Mutations at the interface of a minibinder with a bacterial DUF1579 protein

An arginine in a loop, with an aspartate two residues along and a face of β-strands beside it, marks the binding site on the target, a bacterial DUF1579 domain-containing protein. The binder is a 73-residue minibinder. All structures and binding effects here are model predictions, and experiments might show otherwise.

Target sequence: MVGGATHDFDFNHGDWVVTNKRLVQRGANSHEWEVFTSYEKAQLWMGGMVSIDESDFPTKGFRGMSLRTYNPQKDEWAIYWINSGDGILQPPVFGRFEKGVGIFTGDDTDGDRPVKVKFHWSRTDTESPRWSQSFSYDDGNTWETNWIMEFARPE

Starting design: SLLDMSPEDLLERVESMSDEELDALEELAFDRPEYQQLAEALNEAVAASGRGEPSSNPLAVFNYLAGSRARAQ

This is the structural model for those sequences.
Amino acid sequence: MVGGATHDFDFNHGDWVVTNKRLVQRGANSHEWEVFTSYEKAQLWMGGMVSIDESDFPTKGFRGMSLRTYNPQKDEWAIYWINSGDGILQPPVFGRFEKGVGIFTGDDTDGDRPVKVKFHWSRTDTESPRWSQSFSYDDGNTWETNWIMEFARPE
Amino acid sequence: SLLDMSPEDLLERVESMSDEELDALEELAFDRPEYQQLAEALNEAVAASGRGEPSSNPLAVFNYLAGSRARAQ
């Protein structure tokens, strides 16, 4: 009865040290990446229907919070983000997992440029889960990955 | 070109890749249609090698490839 998909984010619980690789200039065919570390604490609520984390980015001077909610009627997750710099709950991306791979899509802007957004969760059945973000500036025809997170447990 | 390789040769090449190269290949397969076909070929090659069953989601082949590197150590 309680859907198996409510366990899709169980892998994420607890504490992580995250290696971040982020494109310095988006939408410019740049190949320059910055690397920095963040620290995440993640929790499950409501029997797994809610996954929430706080991430601390000390070299960037901010914290963020991801909130993930499962809609069993649609068999679909929504993923929300809040940045400590403004406290605004961003519009969600939507998607689901299949065989340990999660793909989530939504709409956003990059400055004044409209974009499609895609999150890719992978390796979630391993000890080193991975997340990435890609933008499309042409309505989903081509995609540029601009942020990658590689998760490891604290030593 | 990886896109021109037979599935057997492709699997051998990919198994020799560094972790960073494998990561980059996964992102290409995620983002670009021609590389999605490559993920399908890899998924079938892994199954044909007797190491596993093909996944209904070909992108899951990268979960397997990353996990198998950890077990080989």

The arginine is target Arg123. Binder helix 2 lies across the strands and presents Asp23, Glu26, Glu27, Phe30 and Asp31. A binder loop meets target Glu98 and Lys99, and helix 4 reaches target Val101, Arg123 and Asp125. Each variant is made from and compared with the current lead, the best design so far, which is initially the starting design.

Variant 1. Asparagine in place of Asp23, together with histidine in place of Glu26, ranks far worse. Both original binder residues form salt bridges with target Arg123, and Glu26 also hydrogen-bonds to target Ser122. The variant cannot be placed reliably on the target. Removing both negative charges beside the arginine is a likely cause, although the share of each mutation is unknown.

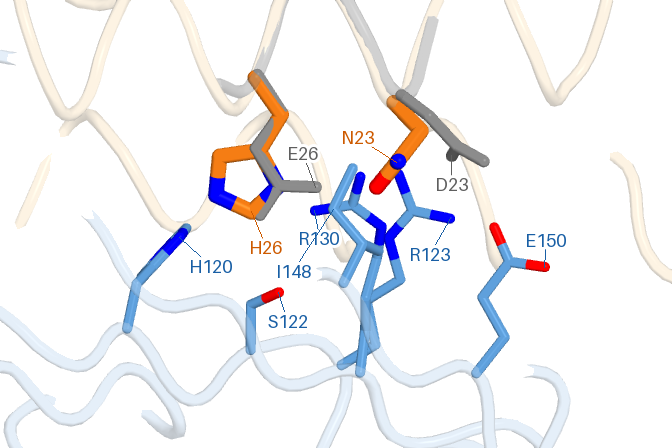
Asparagine in place of Asp23 and histidine in place of Glu26, overlaid on the earlier pose, with old side chains gray, new ones orange and target residues, including Ser122, Arg123 and Arg130, blue. The close-ups each come from a single predicted structure, whose polar contacts are dashed; a bond that most other predictions lack is treated as absent in the text.

Variant 2. Tyrosine in place of Glu27 is predicted to diminish binding. The glutamate makes a salt bridge with target Arg130 and a hydrogen bond to target Ser132. The tyrosine's contacts are uncertain, but its large, rigid ring may fit poorly against these strands.

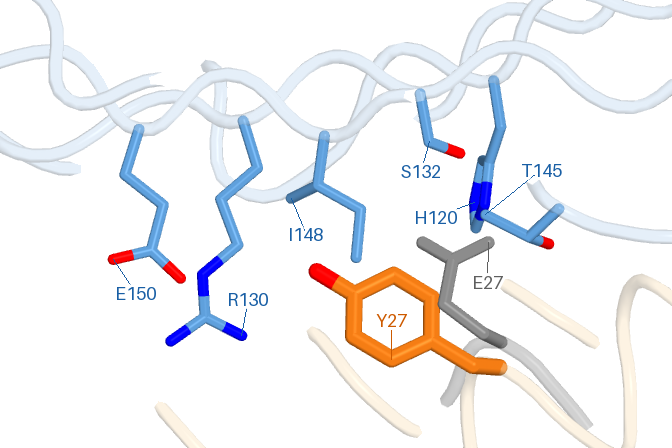
Tyrosine in place of Glu27, near target Arg130, Ser132 and Thr145.

Variant 3. Combining glutamate in place of Asp23 with valine in place of Phe30 gives a large predicted loss. Binder Asp23 pairs with target Arg123 but lies near the like-charged target Glu150, while Phe30 rests against target Ile103, Lys118, Phe119 and His120. No dependable binding geometry emerges. A longer acid could meet more repulsion, or the β-branched valine could suit the helix poorly.

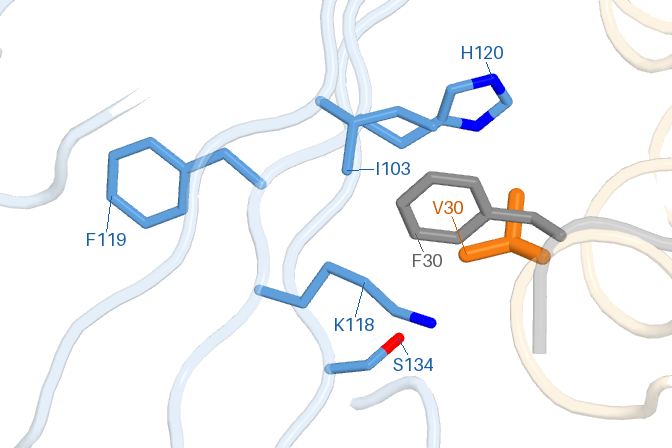
Valine in place of Phe30, overlaid on the earlier pose beside target Ile103, Lys118 and His120.

Variant 4. Aspartate in place of Ala66 is predicted to be highly damaging. The alanine, on helix 4, sits against target Arg123. An acid might seem a natural partner for arginine, yet the modelled complex becomes uncertain, suggesting that this spot suits a small nonpolar group.

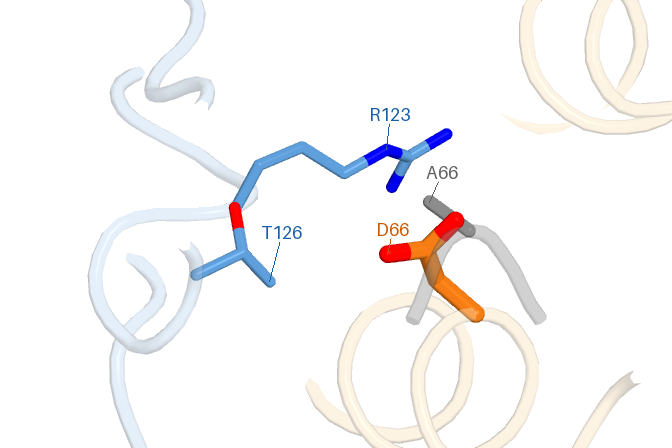
Aspartate in place of Ala66, with target Arg123 and Thr126.

Variant 5. With threonine in place of Asn63, the design ranks far worse. This helix 4 asparagine hydrogen-bonds to target Asp125 and to the backbone of target Gly100 and Arg123. The variant's contacts are unresolved, but a short side chain with a lone hydroxyl probably cannot span the partners that the amide connects.

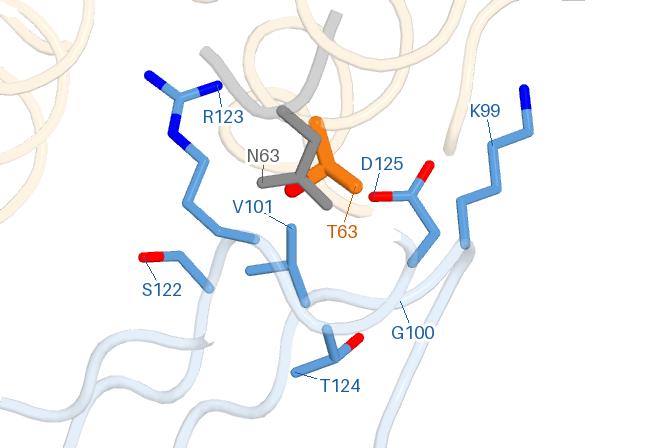
Threonine in place of Asn63, among target Gly100, Arg123 and Asp125.

Variant 6. Glutamine in place of Asp31 brings a large predicted loss. The aspartate forms a salt bridge with target Lys118, hydrogen-bonds to target Ser134 and Thr145, and lies against target Trp143. No reliable structure shows what glutamine does. It removes the charge and adds a methylene, and the extra length may carry its polar end past these partners.

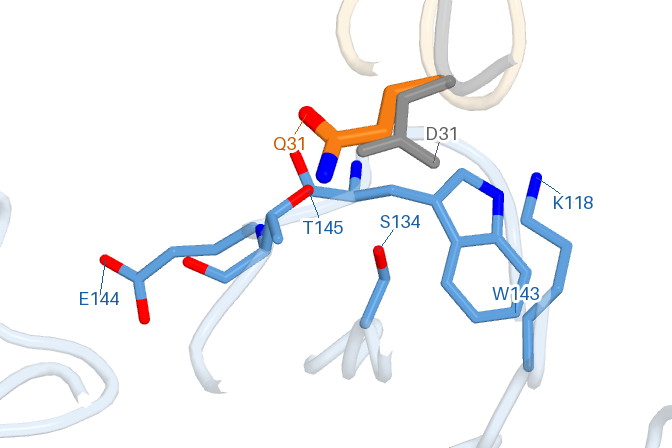
Glutamine in place of Asp31, overlaid on the earlier pose near target Lys118, Ser134, Trp143 and Thr145.

Variant 7. Aspartate in place of Glu27, paired with glutamate in place of Asp31, ranks worse. The original acids engage target Arg130 and Lys118, respectively, and the new arrangement is uncertain. Both mutations preserve charge, which points to side-chain length or shape at one or both positions.

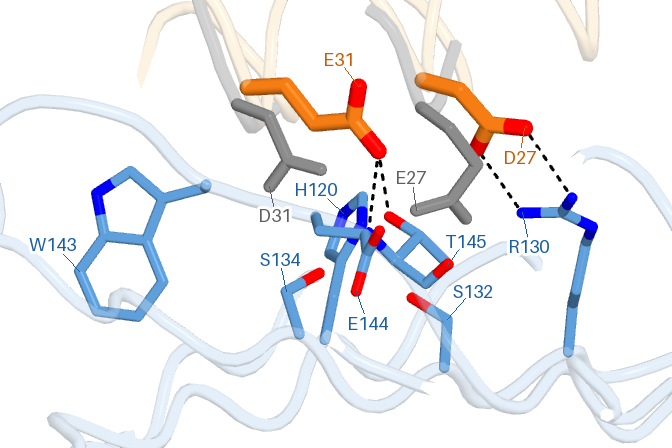
Aspartate in place of Glu27 and glutamate in place of Asp31, with target Arg130, Ser134 and Thr145.

Variant 8. Isoleucine in place of Glu27 and proline in place of Ser55 are together predicted to be damaging. The first mutation removes the acid that pairs with target Arg130. The second constrains the binder loop at a residue that only grazes target Lys99. The binder's placement is doubtful, and this variant alone cannot separate the two effects.

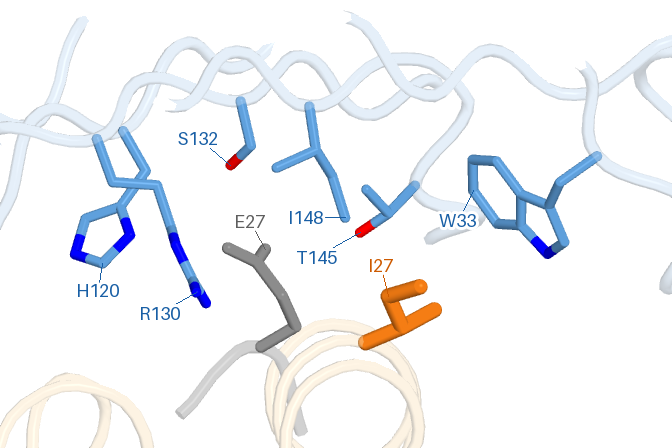
Isoleucine in place of Glu27, near target His120, Arg130 and Ser132.

Variant 9. Isoleucine in place of Glu27, on its own, is predicted to boost binding greatly. It exchanges polar contacts with target Arg130 and Ser132 for packing against target Thr145 and Ile148. Binder Glu26 picks up a salt bridge with Arg130, and binder Asp31 gains a hydrogen bond to the Thr145 backbone. A compact hydrophobic group apparently suits this patch while a neighboring acid serves the arginine. The comparison also implicates Pro55 in the previous loss. This variant becomes the current lead.

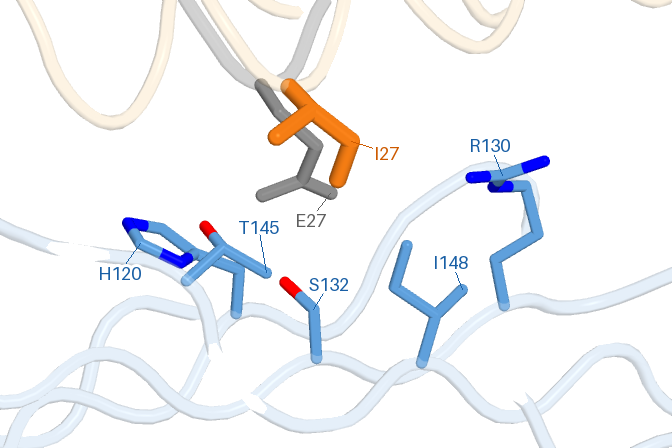
Isoleucine in place of Glu27, with target Arg130, Thr145 and Ile148.

Variant 10. Asparagine in place of Phe30 is predicted to be tolerated, ranking about the same. In the current lead, Phe30 lies against target His120 and Ser122 and has a backbone hydrogen bond with target Lys118. Asparagine instead hydrogen-bonds to target Lys118, Ser134 and Thr145, and binder Asp31 adds contacts along target Trp143 to Thr145. Binder Asp23, Glu26 and Ile27 give up some contact, so the changes plausibly cancel. The current lead keeps Phe30.

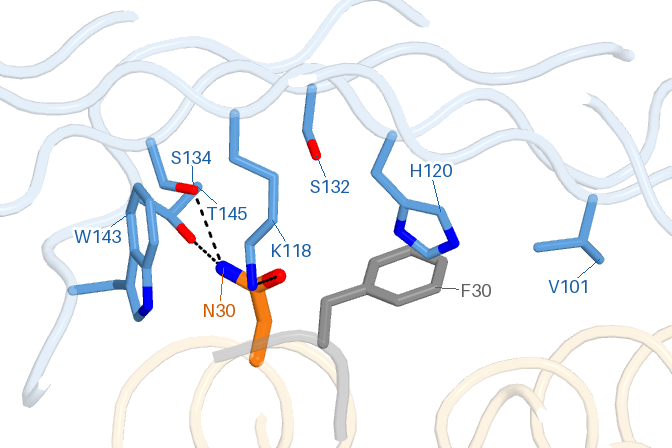
Asparagine in place of Phe30, among target Lys118, His120, Ser134 and Thr145.

Variant 11. Methionine in place of Asn63 is predicted to diminish binding sharply. The asparagine still links target Gly100, Arg123 and Asp125, whereas the variant has no well-defined position on the target. Methionine's side chain cannot donate hydrogen bonds, and it probably leaves polar groups in these loops unsatisfied.

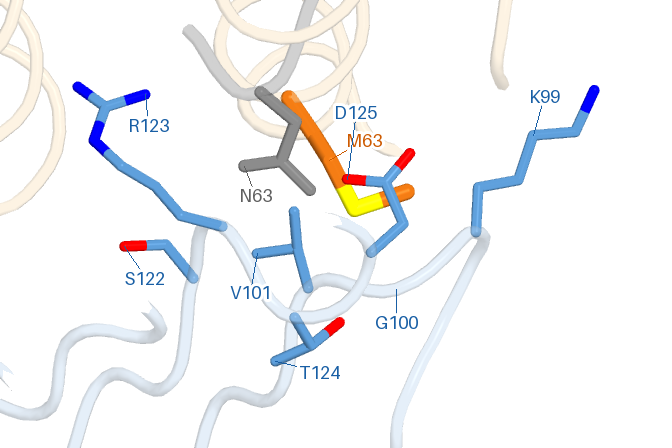
Methionine in place of Asn63, beside target Gly100, Arg123 and Asp125.

Variant 12. A design with glutamate in place of Ser55 and valine in place of Asn57 ranks far worse. Binder Ser55 hardly reaches the target, but Asn57 hydrogen-bonds to the backbone of target Glu98 and nestles against Glu98 and Lys99. Losing that amide is a plausible cause, though the new contacts are uncertain and Glu55 may contribute.

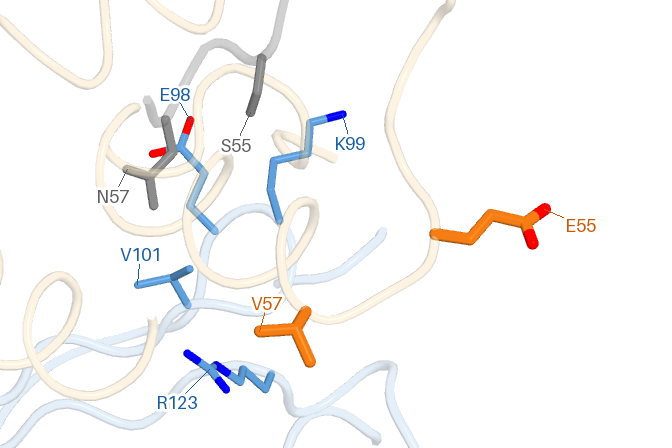
Glutamate in place of Ser55 and valine in place of Asn57, overlaid on the earlier pose near target Glu98 and Lys99.

Variant 13. Phenylalanine in place of Leu22, with asparagine in place of Asp31, yields a predicted gain. Binder residue 22 only brushes target Arg123, both before and after. Asn31 retains the aspartate's contact with target Trp143 and a hydrogen bond to target Thr145, and it bonds to target Lys118 where Asp31 reached Ser134 and the Thr145 backbone. A negative charge thus seems dispensable here when length is preserved. Neither mutation can be credited alone, and both pass into the current lead.

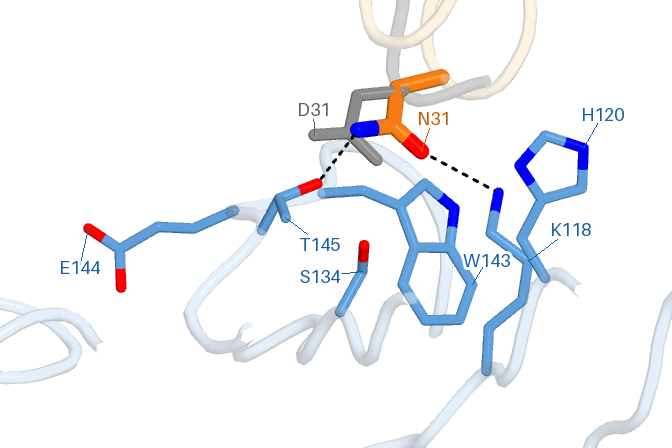
Asparagine in place of Asp31, with target Lys118, Trp143 and Thr145.

Variant 14. Lysine in place of Gly67 is predicted to be advantageous. The glycine makes only marginal contact with target Thr126. Lysine lies against that threonine and forms a salt bridge with target Asp125, while binder Phe22 now settles against target Arg123. The added charge pair probably helps, and lysine may also steady helix 4 better than flexible glycine. Lys67 joins the current lead.

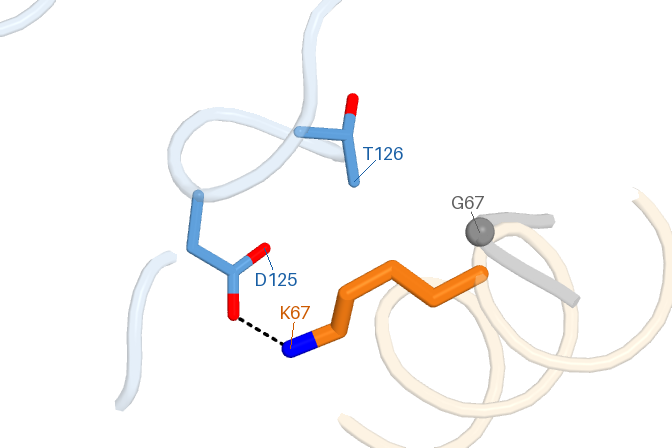
Lysine in place of Gly67, beside target Asp125 and Thr126.

Variant 15. Tyrosine in place of Asn63 ranks far worse. The amide that bonds to target Gly100, Arg123 and Asp125 is gone, and no trustworthy complex is modelled. Taken with threonine and methionine, this suggests that the position depends on both the size and the hydrogen-bonding pattern of asparagine.

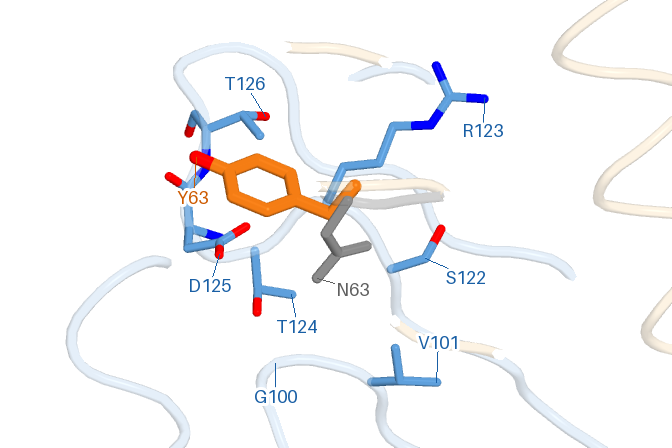
Tyrosine in place of Asn63, overlaid on the earlier pose among target Gly100, Arg123 and Asp125.

Variant 16. Threonine in place of Glu26 is predicted to be severely damaging. In the current lead, the glutamate forms salt bridges with both target Arg123 and Arg130 and hydrogen-bonds to target Ser122. Threonine's contacts cannot be assigned, but a short, neutral side chain is unlikely to replace a carboxylate shared between arginines.

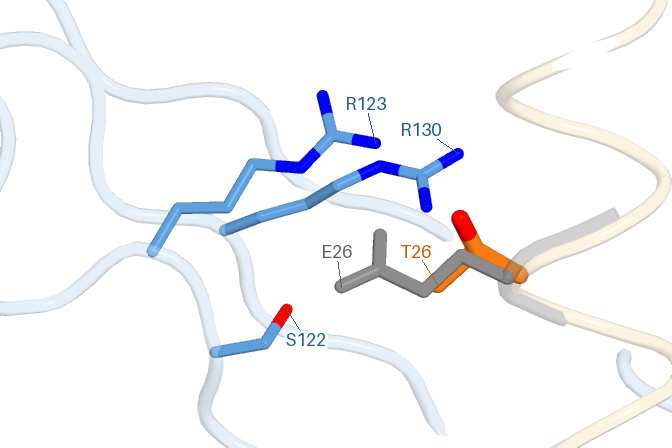
Threonine in place of Glu26, with target Ser122, Arg123 and Arg130.

Variant 17. Arginine in place of Asn57 produces a large predicted loss. The asparagine fits against target Glu98 and Lys99 and bonds to the Glu98 backbone. Arginine could in principle pair with that glutamate, but the binding mode becomes unclear. It may be too long to keep the backbone bond, or it may be repelled by Lys99.

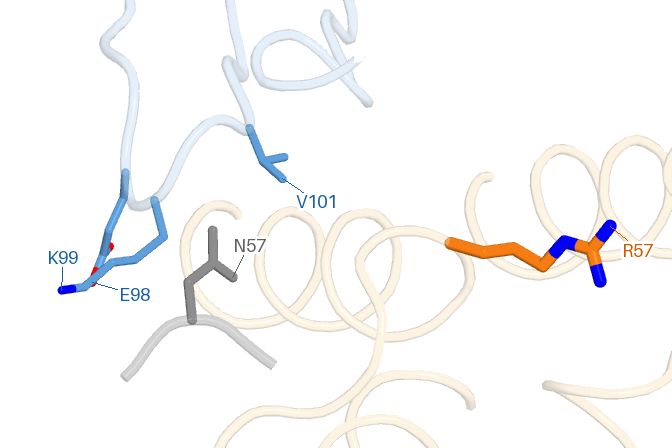
Arginine in place of Asn57, overlaid on the earlier pose beside target Glu98, Lys99 and Val101.

Variant 18. With alanine in place of Leu59, the design ranks worse. The leucine extends from helix 4 to rest on target Val101, which alanine scarcely reaches. The loss probably reflects reduced burial of hydrophobic surface.

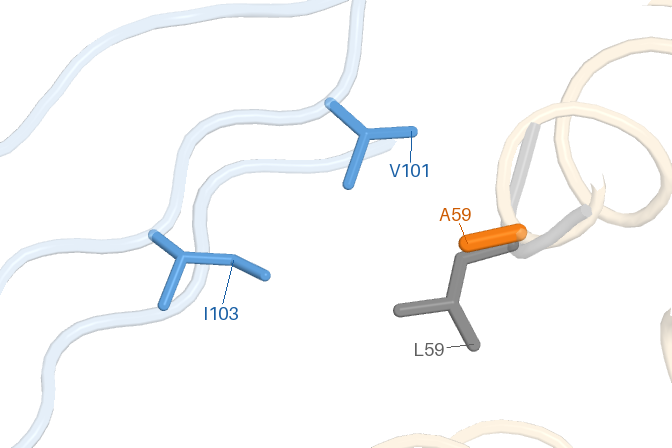
Alanine in place of Leu59, near target Val101 and Ile103.

Variant 19. Methionine in place of Ala60 is predicted to diminish binding greatly. The alanine touches target Lys99. Methionine spreads to target Glu98 and Val101 as well, but binder Asn57 loses its packing against Glu98. The contacts do not fully explain so large a loss, though the added bulk may crowd the neighboring binder loop.

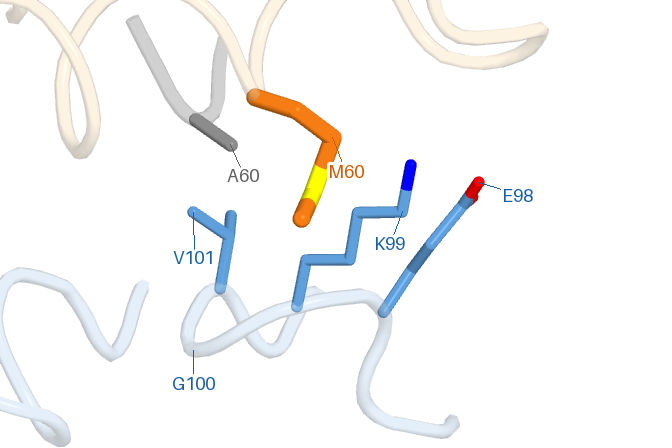
Methionine in place of Ala60, among target Glu98, Lys99 and Val101.

The best design overall is variant 14, which carries phenylalanine in place of Leu22, isoleucine in place of Glu27, asparagine in place of Asp31 and lysine in place of Gly67. It ranks far better than the starting design, and its interface is predicted with confidence.

Final design: SLLDMSPEDLLERVESMSDEEFDALEILAFNRPEYQQLAEALNEAVAASGRGEPSSNPLAVFNYLAKSRARAQ

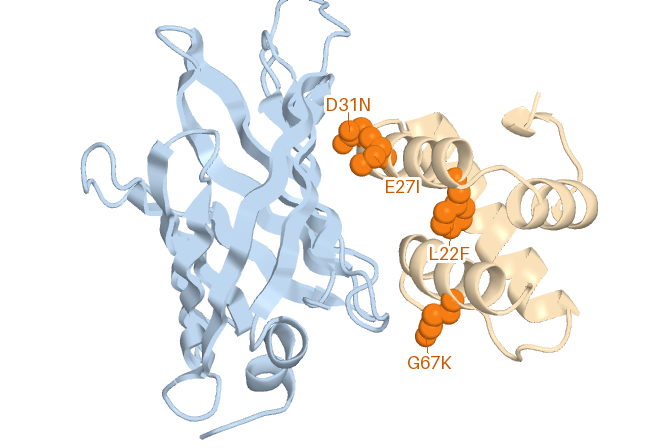
The whole final complex, with the target pale blue, the binder pale orange and side chains that differ from the start as orange spheres.

On binder helix 2, the predictions favor acids facing target Arg123 and Arg130, most clearly Glu26, with Asp23 alongside. Position 27 does best with isoleucine against target Thr145, which outranks both glutamate and tyrosine. Position 30 accepts either phenylalanine packing or asparagine hydrogen bonds. Position 31 favors a short polar side chain, aspartate or asparagine, near target Lys118 and Thr145. Phe22 is compatible with the interface, although its separate contribution is unknown.

In the binder loop and helix 4, the predictions favor asparagines at 57 and 63 to bond with the target backbone, leucine at 59 to cover target Val101, and lysine at 67 to pair with target Asp125. Positions 60 and 66 fare best as alanine. The changes to avoid, on these predictions, are removing the acid at 26, lengthening residue 31, placing proline at 55, replacing Asn57 or Asn63, shrinking Leu59, and adding bulk at 60 or an acid at 66. A nearby opposite charge on the target is not enough to justify a mutation, since the side chain's length and shape also appear to matter.